# Replacements in a nanobody against a GFA family protein

The starting design was a 118-residue nanobody, modeled with all three binding loops against a GFA family protein from Pleomorphomonadaceae.

Here is the target: MTGHVLTGGCLCGSIRYEFDASEAVVDLCHCATCRKSTGGATVAWAQVKPSAFALTRGVPAKYQSSSKGWRHFCGRCGGQLFMSDPAGHSIGVTVGSLDDADAVTLSAHGWDGSRPRWLCLSDDLPRYPADPPYDEVD

And here is the starting binder: QVQLVESGGGLVQPGGSLRLSCVDSRSSDSIYTMNWYRQAPGKERELVAALSDDGNTYYADSVKGRFTISRDNAKNTVYLQMRDLKPEDTAVYYCNLKILFSRRRTPWGQGTQVTVSS

The predicted pose of the binder on its target:
């Protein structure tokens, strides 16, 4: 199956990546941790398997934001790029670091119970007070 | 994968307290959110509280200020402390874990019954 490869990186260009977006799931996360880590009001994440993701330039700095969660960012310009866990189950790429942010389609809102009251969004997408459902029908 | 086992339910009078426990025996090498749901007879299962690995919390409006979710990592146990219980809190309570950025979650357990009657 031929993938749909998206590219991105930090503001200064020191860190670049690519990933196969053919099975990517994209959600907005309105949680407080996403706001504090990026400084943005909300963060859209493209969720992919680690095997679909590769760094193509540079090595990001990282910060352990929870017992298992690592947030990767450019140590030179501060651009927040992706999040990973040590088990290697998933990679979350910030949509804001994509070269073409319009190349993805948003599927849901997570942690909508924590969304700043002034952030008004009018789409018809599913909204979950905490994590979106991650159930697999297998 | 691992089954989550809920405990700590029971019969209490209105205004009473209970502390529910959820034991997870699986390896904790993934990022996950801990959730408590409840389901009253004839109603859909609803999320009442959630706690992310990095400390974000959610409480349903109906329980905010009365319920507290917490976690003891050393014991792989999630707690739901319920105070000022009301008859409308009567339900079977289930815990569930959701792994960050994963399409997997643990199967539902049998739950623990909480009954608040005058």
């Amino acid at each position: 199956m031929t993938g749909h490869v998206l590219t991105g990186g930090c503001l200064c260009g020191s860190i670049r990546y690519e990933f196969d977006a053919s099975e990517a799931v994209v959600d907005l996360c309105h949680c407080a941790t996403c706001r504090k880590s990026t400084g943005g009001a909300t963060v859209a994440w493209a969720q992919v398997k680690p095997s679909a993701f590769a760094l193509t330039r540079g090595v990001p700095a990282k910060y352990q934001s929870s017992s298992k969660g690592w947030r990767h960012f450019c140590g030179r310009c501060g651009g927040q790029l992706f999040m990973s866990d040590p088990a290697g189950h998933s990679i979350g790429v910030t949509v804001g670091s994509l070269d073409d942010a319009d190349a993805v389609t948003l599927s849901a809102h997570g942690w909508d119970g924590s969304r700043p009251r002034w952030l008004c969004l009018s789409d018809d997408l599913p909204r979950y007070p905490a994590d979106p459902p991650y159930d697999e029908v297998d | 994968q691992v089954q989550l086992v809920e405990s700590g339910g029971g019969l209490v009078q209105p205004g009473g307290s209970l502390r529910l426990s959820c034991v997870d025996s699986r390896s904790s090498d993934s990022i996950y959110t801990m959730n408590w749901y409840r389901q009253a007879p004839g109603k859909e299962r609803e999320l009442v509280a959630a706690l992310s690995d990095d400390g974000n919390t959610y409480y349903a409006d109906s329980v905010k200020g009365r319920f507290t979710i917490s976690r003891d990592n050393a014991k792989n146990t999630v707690y739901l402390q319920m105070r000022d219980l009301k008859p409308e809190d009567t339900a079977v309570y289930y815990c569930n874990l959701k792994i960050l950025f994963s399409r997997r979650r643990t199967p539902w357990g049998q739950g623990t019954q909480v009954t608040v009657s005058s």

In CDR1, binder I31 lay against target K68, G69 and D85. In CDR2, binder D54 formed a salt bridge with target R71. In CDR3, binder F101 nestled against target W45, Q47 and M83, while binder R105 paired with target D135. Numbering is sequential along each chain, with no antibody scheme.

Every structure and outcome here was computed, and none was measured. Each mutant was built on the best design so far, the incumbent, and compared with it.

## D29F

The thing to know about D29F is that it left the predicted interaction about the same. In CDR1, the aspartate had rested on target A87, whereas the phenylalanine only grazed target K68, D85 and A87. The ring apparently found little to cover, and the starting design remained the incumbent.

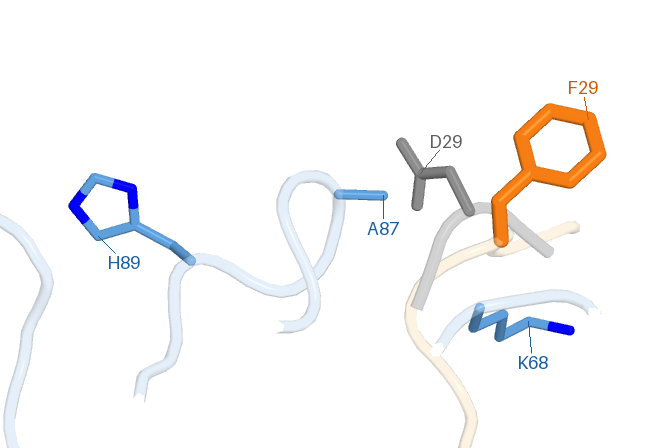
D29F beside target K68, A87 and H89, with the old side chain gray, the new one orange and the target's residues blue. These views use one predicted model apiece and draw its polar contacts as dashes; the text goes by what most predictions agree on, which may be fewer bonds.

## F101H

Introducing F101H gave us an improvement in predicted binding. The histidine left the patch around target W45 and M83 to lie against target G88 and H89, hydrogen-bonding to the former's backbone. Binder K98 and L100 gained hydrogen bonds to target D131 and Q47 respectively, which may have outweighed the lost contacts. This mutant became the incumbent.

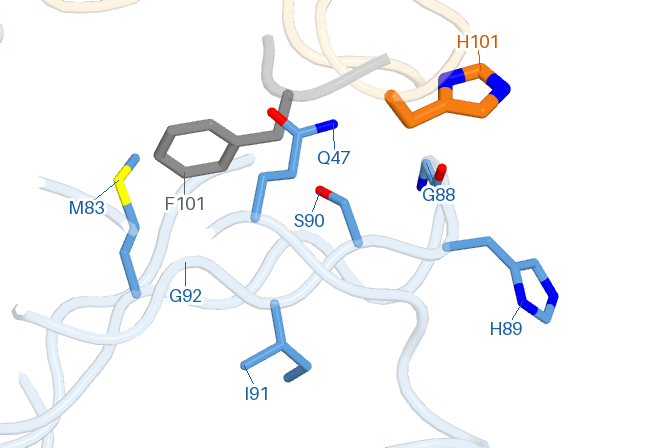
F101H among target Q47, M83, G88, H89 and S90.

## S30Y

Grafting S30Y onto the incumbent loosened its predicted grip. This CDR1 serine had only brushed target K68, D85, A87 and G88. A tyrosine may have been too bulky there, but the mutant could not be placed reliably enough to tell. The serine stayed.

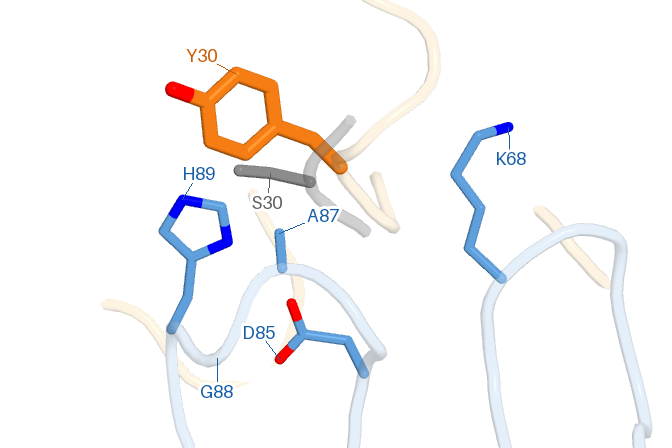
S30Y near target K68, D85, A87 and G88.

## D53G, N56Y and R105N

A note on D53G, N56Y and R105N: predicted binding went down sharply. Binder D53 and R105 had formed salt bridges with target K68 and E136 respectively, and binder N56 had hydrogen-bonded to target A32 and T33. Removing those polar groups plausibly hurt, but with three replacements and no trustworthy pose, we could not assign blame. None was kept.

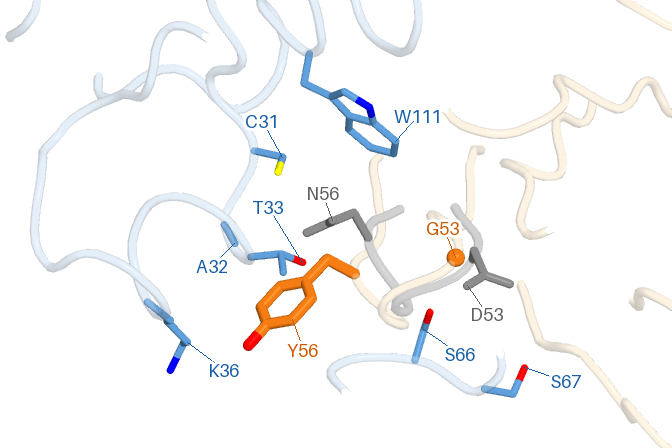
N56Y and D53G near target A32, T33, S66 and W111.

## I31M and D54E

When I31M and D54E were modeled, the complex was stabilized. The methionine kept contact with target K68 and reached target G69 and M83. The glutamate preserved the salt bridge to target R71 and added hydrogen bonds to target T33 and S65. Longer reach may have helped at either position, and both replacements passed into the new incumbent.

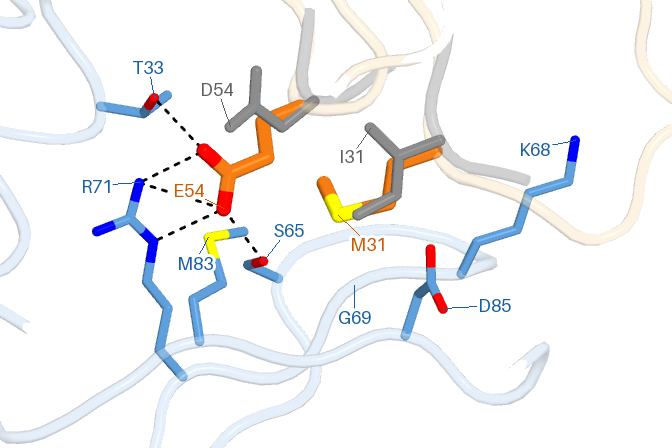
D54E and I31M among target T33, S65, G69, R71 and M83.

## T33N, N56G and R105Q

The thing to know about T33N, N56G and R105Q is that together they strengthened the predicted interaction. Binder N33 retained the hydrogen bond to target D131, while binder G56 gave up those to target A32 and T33. Binder Q105 lost the salt bridge to target E136 but preserved backbone pairing with target D135 and V137.

Elsewhere, binder L47 and A50 settled onto target P129 and W111 respectively, perhaps compensating for the losses. All three replacements were carried forward.

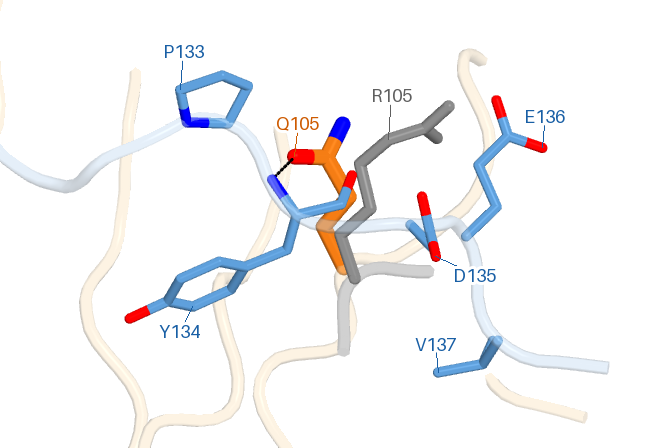
R105Q alongside target Y134, D135, E136 and V137.

## S28A, T57Q and L100F

Introducing S28A, T57Q and L100F brought a decline in predicted binding. Binder position 28 lost its backbone hydrogen bond to target K68, and binder position 57 still only skimmed target W111 and S114. The new phenylalanine gained contact with target Q47. The lost bond may have mattered, though it was not isolated, and the incumbent stood.

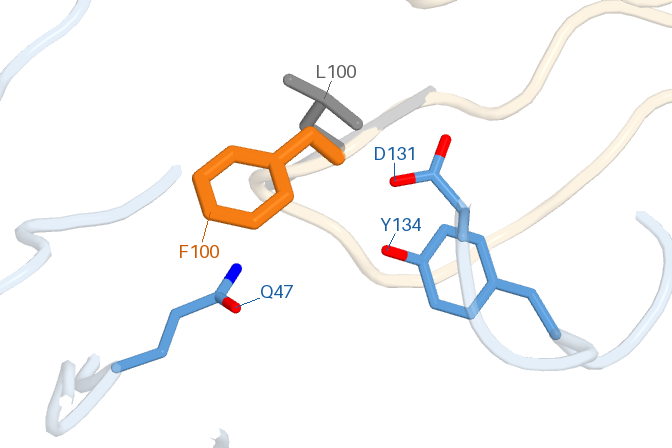
L100F with target Q47, D131 and Y134.

## K98L, L100R and T106K

Grafting K98L, L100R and T106K onto the incumbent greatly loosened its modeled grip. Binder K98 had hydrogen-bonded to the backbone of target D131 and P132, which a leucine side chain cannot do. Binder R100 brought a positive charge close to target R71, while binder position 106 remained peripheral. Lost bonds and repulsion were both plausible causes, and the mutant was dropped.

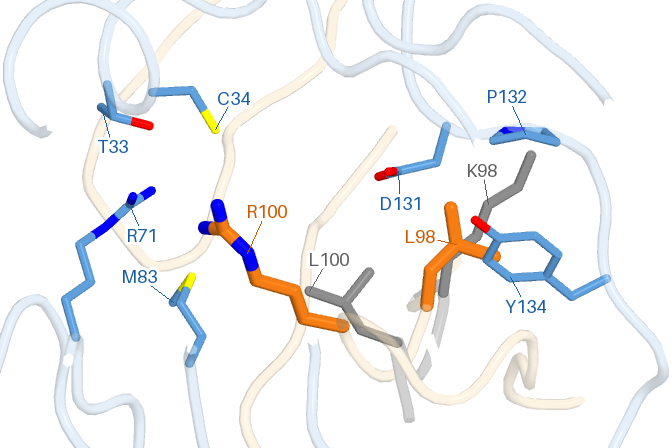
K98L and L100R with target R71, M83, D131, P132 and Y134.

## A50I, D53L and R104F

A note on A50I, D53L and R104F: computed binding fell steeply. Binder A50 had sat against target W111, binder D53 had hydrogen-bonded to target S66, and binder R104 had leaned on target D135 and V137. No dependable pose emerged to show what the hydrophobic replacements did, and they were discarded.

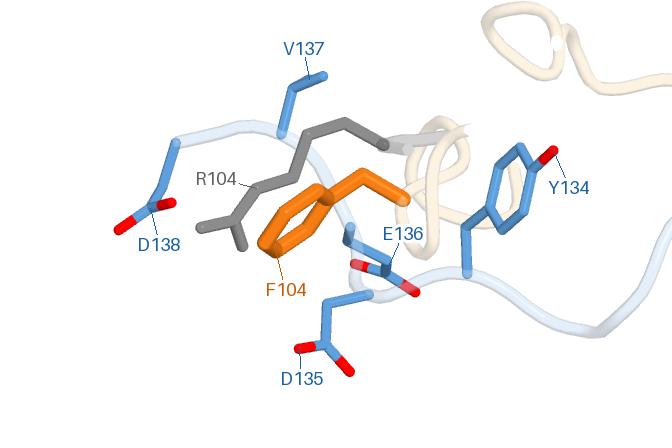
R104F laid onto the earlier design's pose, beside target D135, E136 and V137.

## E54D and K98R

When E54D and K98R were modeled, the complex was strongly destabilized. Binder E54 had engaged target T33, S65 and R71, and binder K98 the backbone of target D131 and P132. Both charges were conserved, suggesting that length or shape mattered at one or both sites, although the mutant's placement was uncertain. The incumbent stayed.

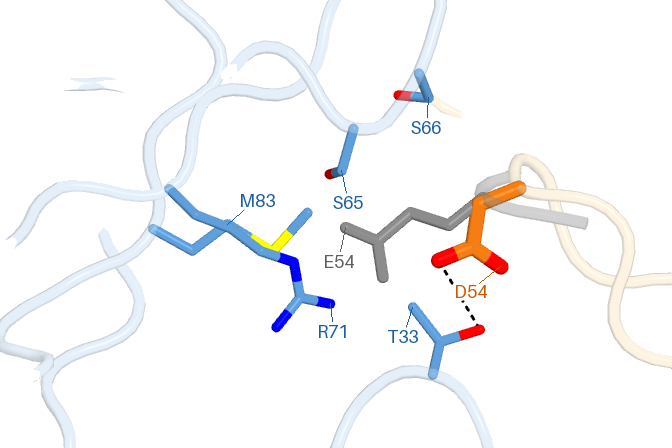
E54D near target T33, S65 and R71.

## I99F

The thing to know about I99F is that it greatly weakened the predicted interaction. The isoleucine had scarcely met target Y134 and V137, whereas the phenylalanine lay on target H89. Meanwhile, binder M31 lost contact with target G69 and M83, and binder R104 with target D135. The ring may have disturbed how the loops sat, and it was not kept.

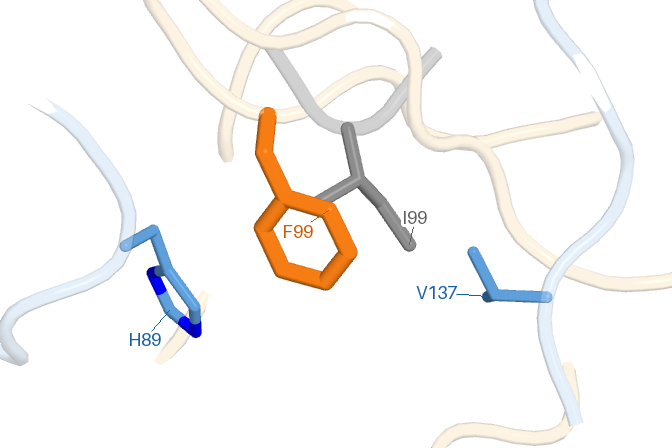
I99F with target H89 and V137.

## N33F

Introducing N33F gave us a large decline in predicted binding. The asparagine had hydrogen-bonded to target D131; the phenylalanine touched target D131 and W111 but could offer no such bond. Covering a carboxylate while removing its partner probably cost more than the aromatic contact returned. The asparagine stayed.

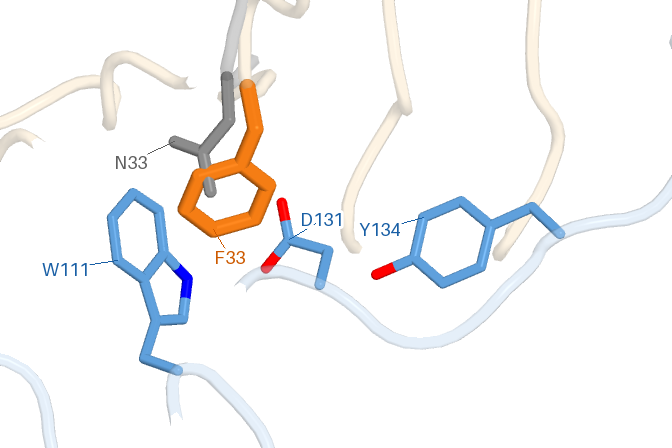
N33F beside target W111, D131 and Y134.

## G56W and R103I

Grafting G56W and R103I onto the incumbent made its predicted grip much looser. The tryptophan pressed against target A32 and W111, where glycine had made little contact, and binder E54 lost its hydrogen bond to target T33. The isoleucine still touched target V25 and Y134 but forfeited the salt bridge to target D27. Either replacement could have hurt, and neither was kept.

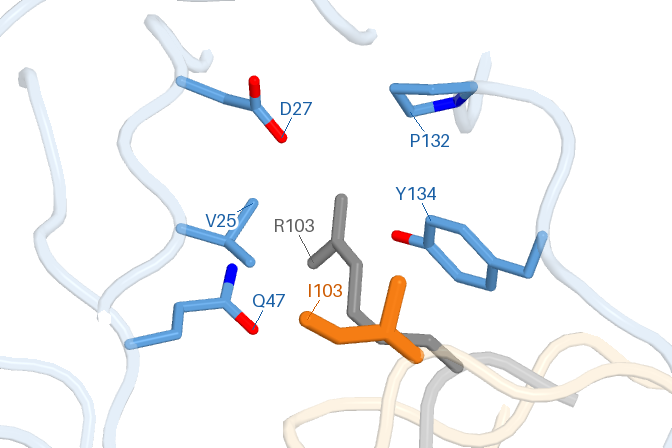
R103I near target V25, D27 and Y134.

## R103Y

A note on R103Y: predicted binding went down. Like isoleucine, tyrosine preserved contact with target V25 and Y134 without the salt bridge to target D27. This time the replacement came alone, giving us better grounds to infer that the charge mattered. The incumbent kept its arginine.

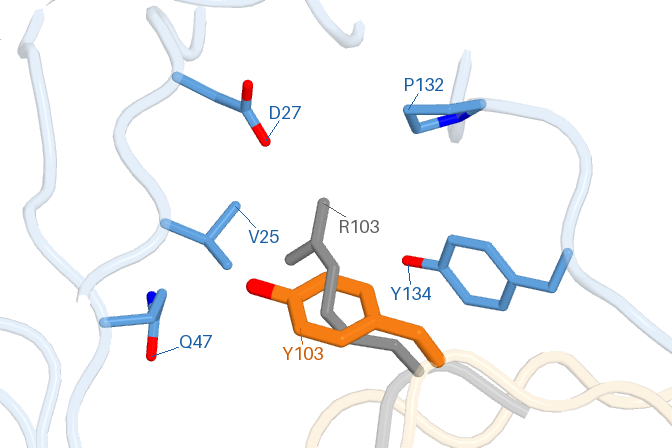
R103Y near target V25, D27 and Y134.

## M31S, H101F and Q105R

When M31S, H101F and Q105R were modeled, the complex was destabilized. The serine hydrogen-bonded to the backbone of target G69 but surrendered methionine's packing, including that on target K68 and M83. The phenylalanine returned to the patch around target W45, and the arginine lacked glutamine's backbone pairing with target D135. Binder K98 also lost its hydrogen bonds to the target backbone. These losses may have added up, and the incumbent held.

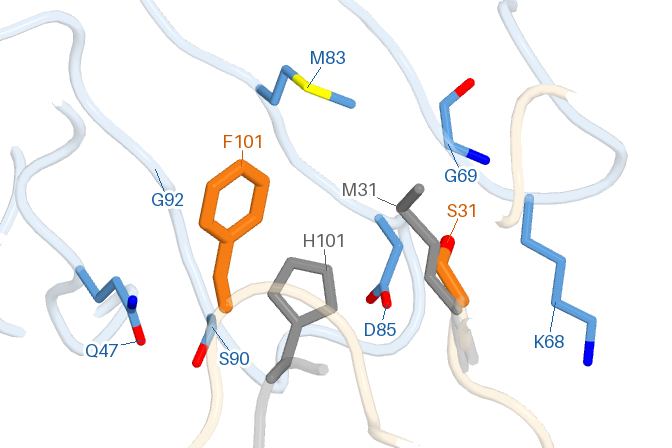
H101F and M31S among target Q47, K68, G69, M83 and D85.

## H101F

The thing to know about H101F alone is that it strengthened the predicted interaction. The histidine had hydrogen-bonded to target D85 and S90; the phenylalanine instead fitted against target W45, Q47, M83, I91 and G92, a largely nonpolar surface suited to its ring. This mutant became the incumbent.

The preceding decline therefore probably involved M31S, Q105R or both. And since histidine had won here earlier, the preference apparently depended on the replacements acquired in between.

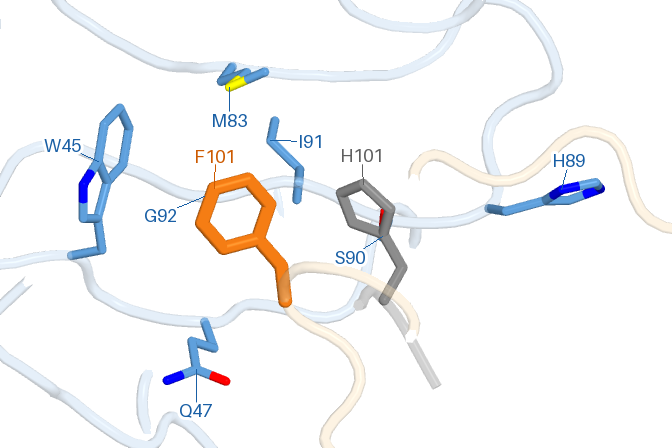
H101F among target W45, Q47, M83, I91 and G92.

## Y58H, F101Y and R104E

Introducing Y58H, F101Y and R104E produced a steep decline in predicted binding. Binder H58 kept contact with target W111 and P129 but lost target G113. Binder Y101 left phenylalanine's patch for target H89 and S90, perhaps because its hydroxyl fitted poorly. Binder E104 lost a hydrogen bond to the backbone of target E136 and put negative charge beside an acidic stretch. Their effects could not be separated, and none was kept.

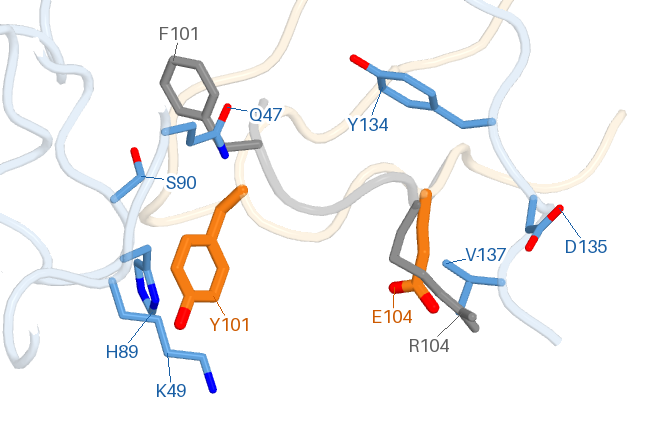
F101Y and R104E, with the old binder laid onto the new pose, near target H89, S90, D135 and V137.

## I31M, T33N, D54E, N56G and R105Q together

The best design overall was the incumbent established by H101F alone. It carried these five replacements, with binder position 101 back at its original phenylalanine. Its predicted binding was far better than the start's, and its interface was modeled with confidence.

Here is its sequence: QVQLVESGGGLVQPGGSLRLSCVDSRSSDSMYNMNWYRQAPGKERELVAALSDEGGTYYADSVKGRFTISRDNAKNTVYLQMRDLKPEDTAVYYCNLKILFSRRQTPWGQGTQVTVSS

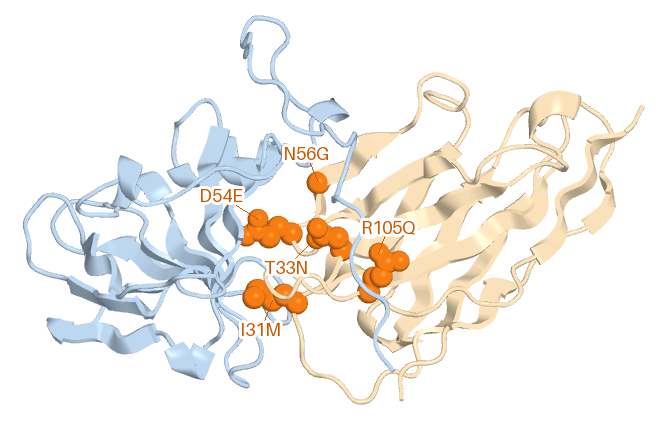
The final complex, with the target pale blue, the binder pale orange and side chains that differ from the start as orange spheres.

So what did this target want? In CDR3, the predictions favored phenylalanine at binder position 101 against target W45 and M83, once the other replacements were present, and arginine at binder position 103 opposite target D27. They also favored designs retaining binder K98, a hydrogen-bond donor to the target backbone. Binder Q105 held the target's tail largely through backbone pairing, apparently without needing a charge.

In the other loops, the predictions favored a small polar side chain at binder position 33 for target D131. Flexible, nonpolar M31 on the binder reached target M83, and long, acidic E54 on the binder reached target S65 and R71, while binder A50, S52 and Y58 covered target W111. All five retained replacements arrived in groups, so their individual contributions remained uncertain.

The predictions disfavored added aromatic bulk at binder positions 30, 33 and 99, and loss of the charge at binder position 103. More tentatively, from combined replacements, they argued against large rings at binder position 56, positive charge near target R71 and negative charge beside the target's acidic tail.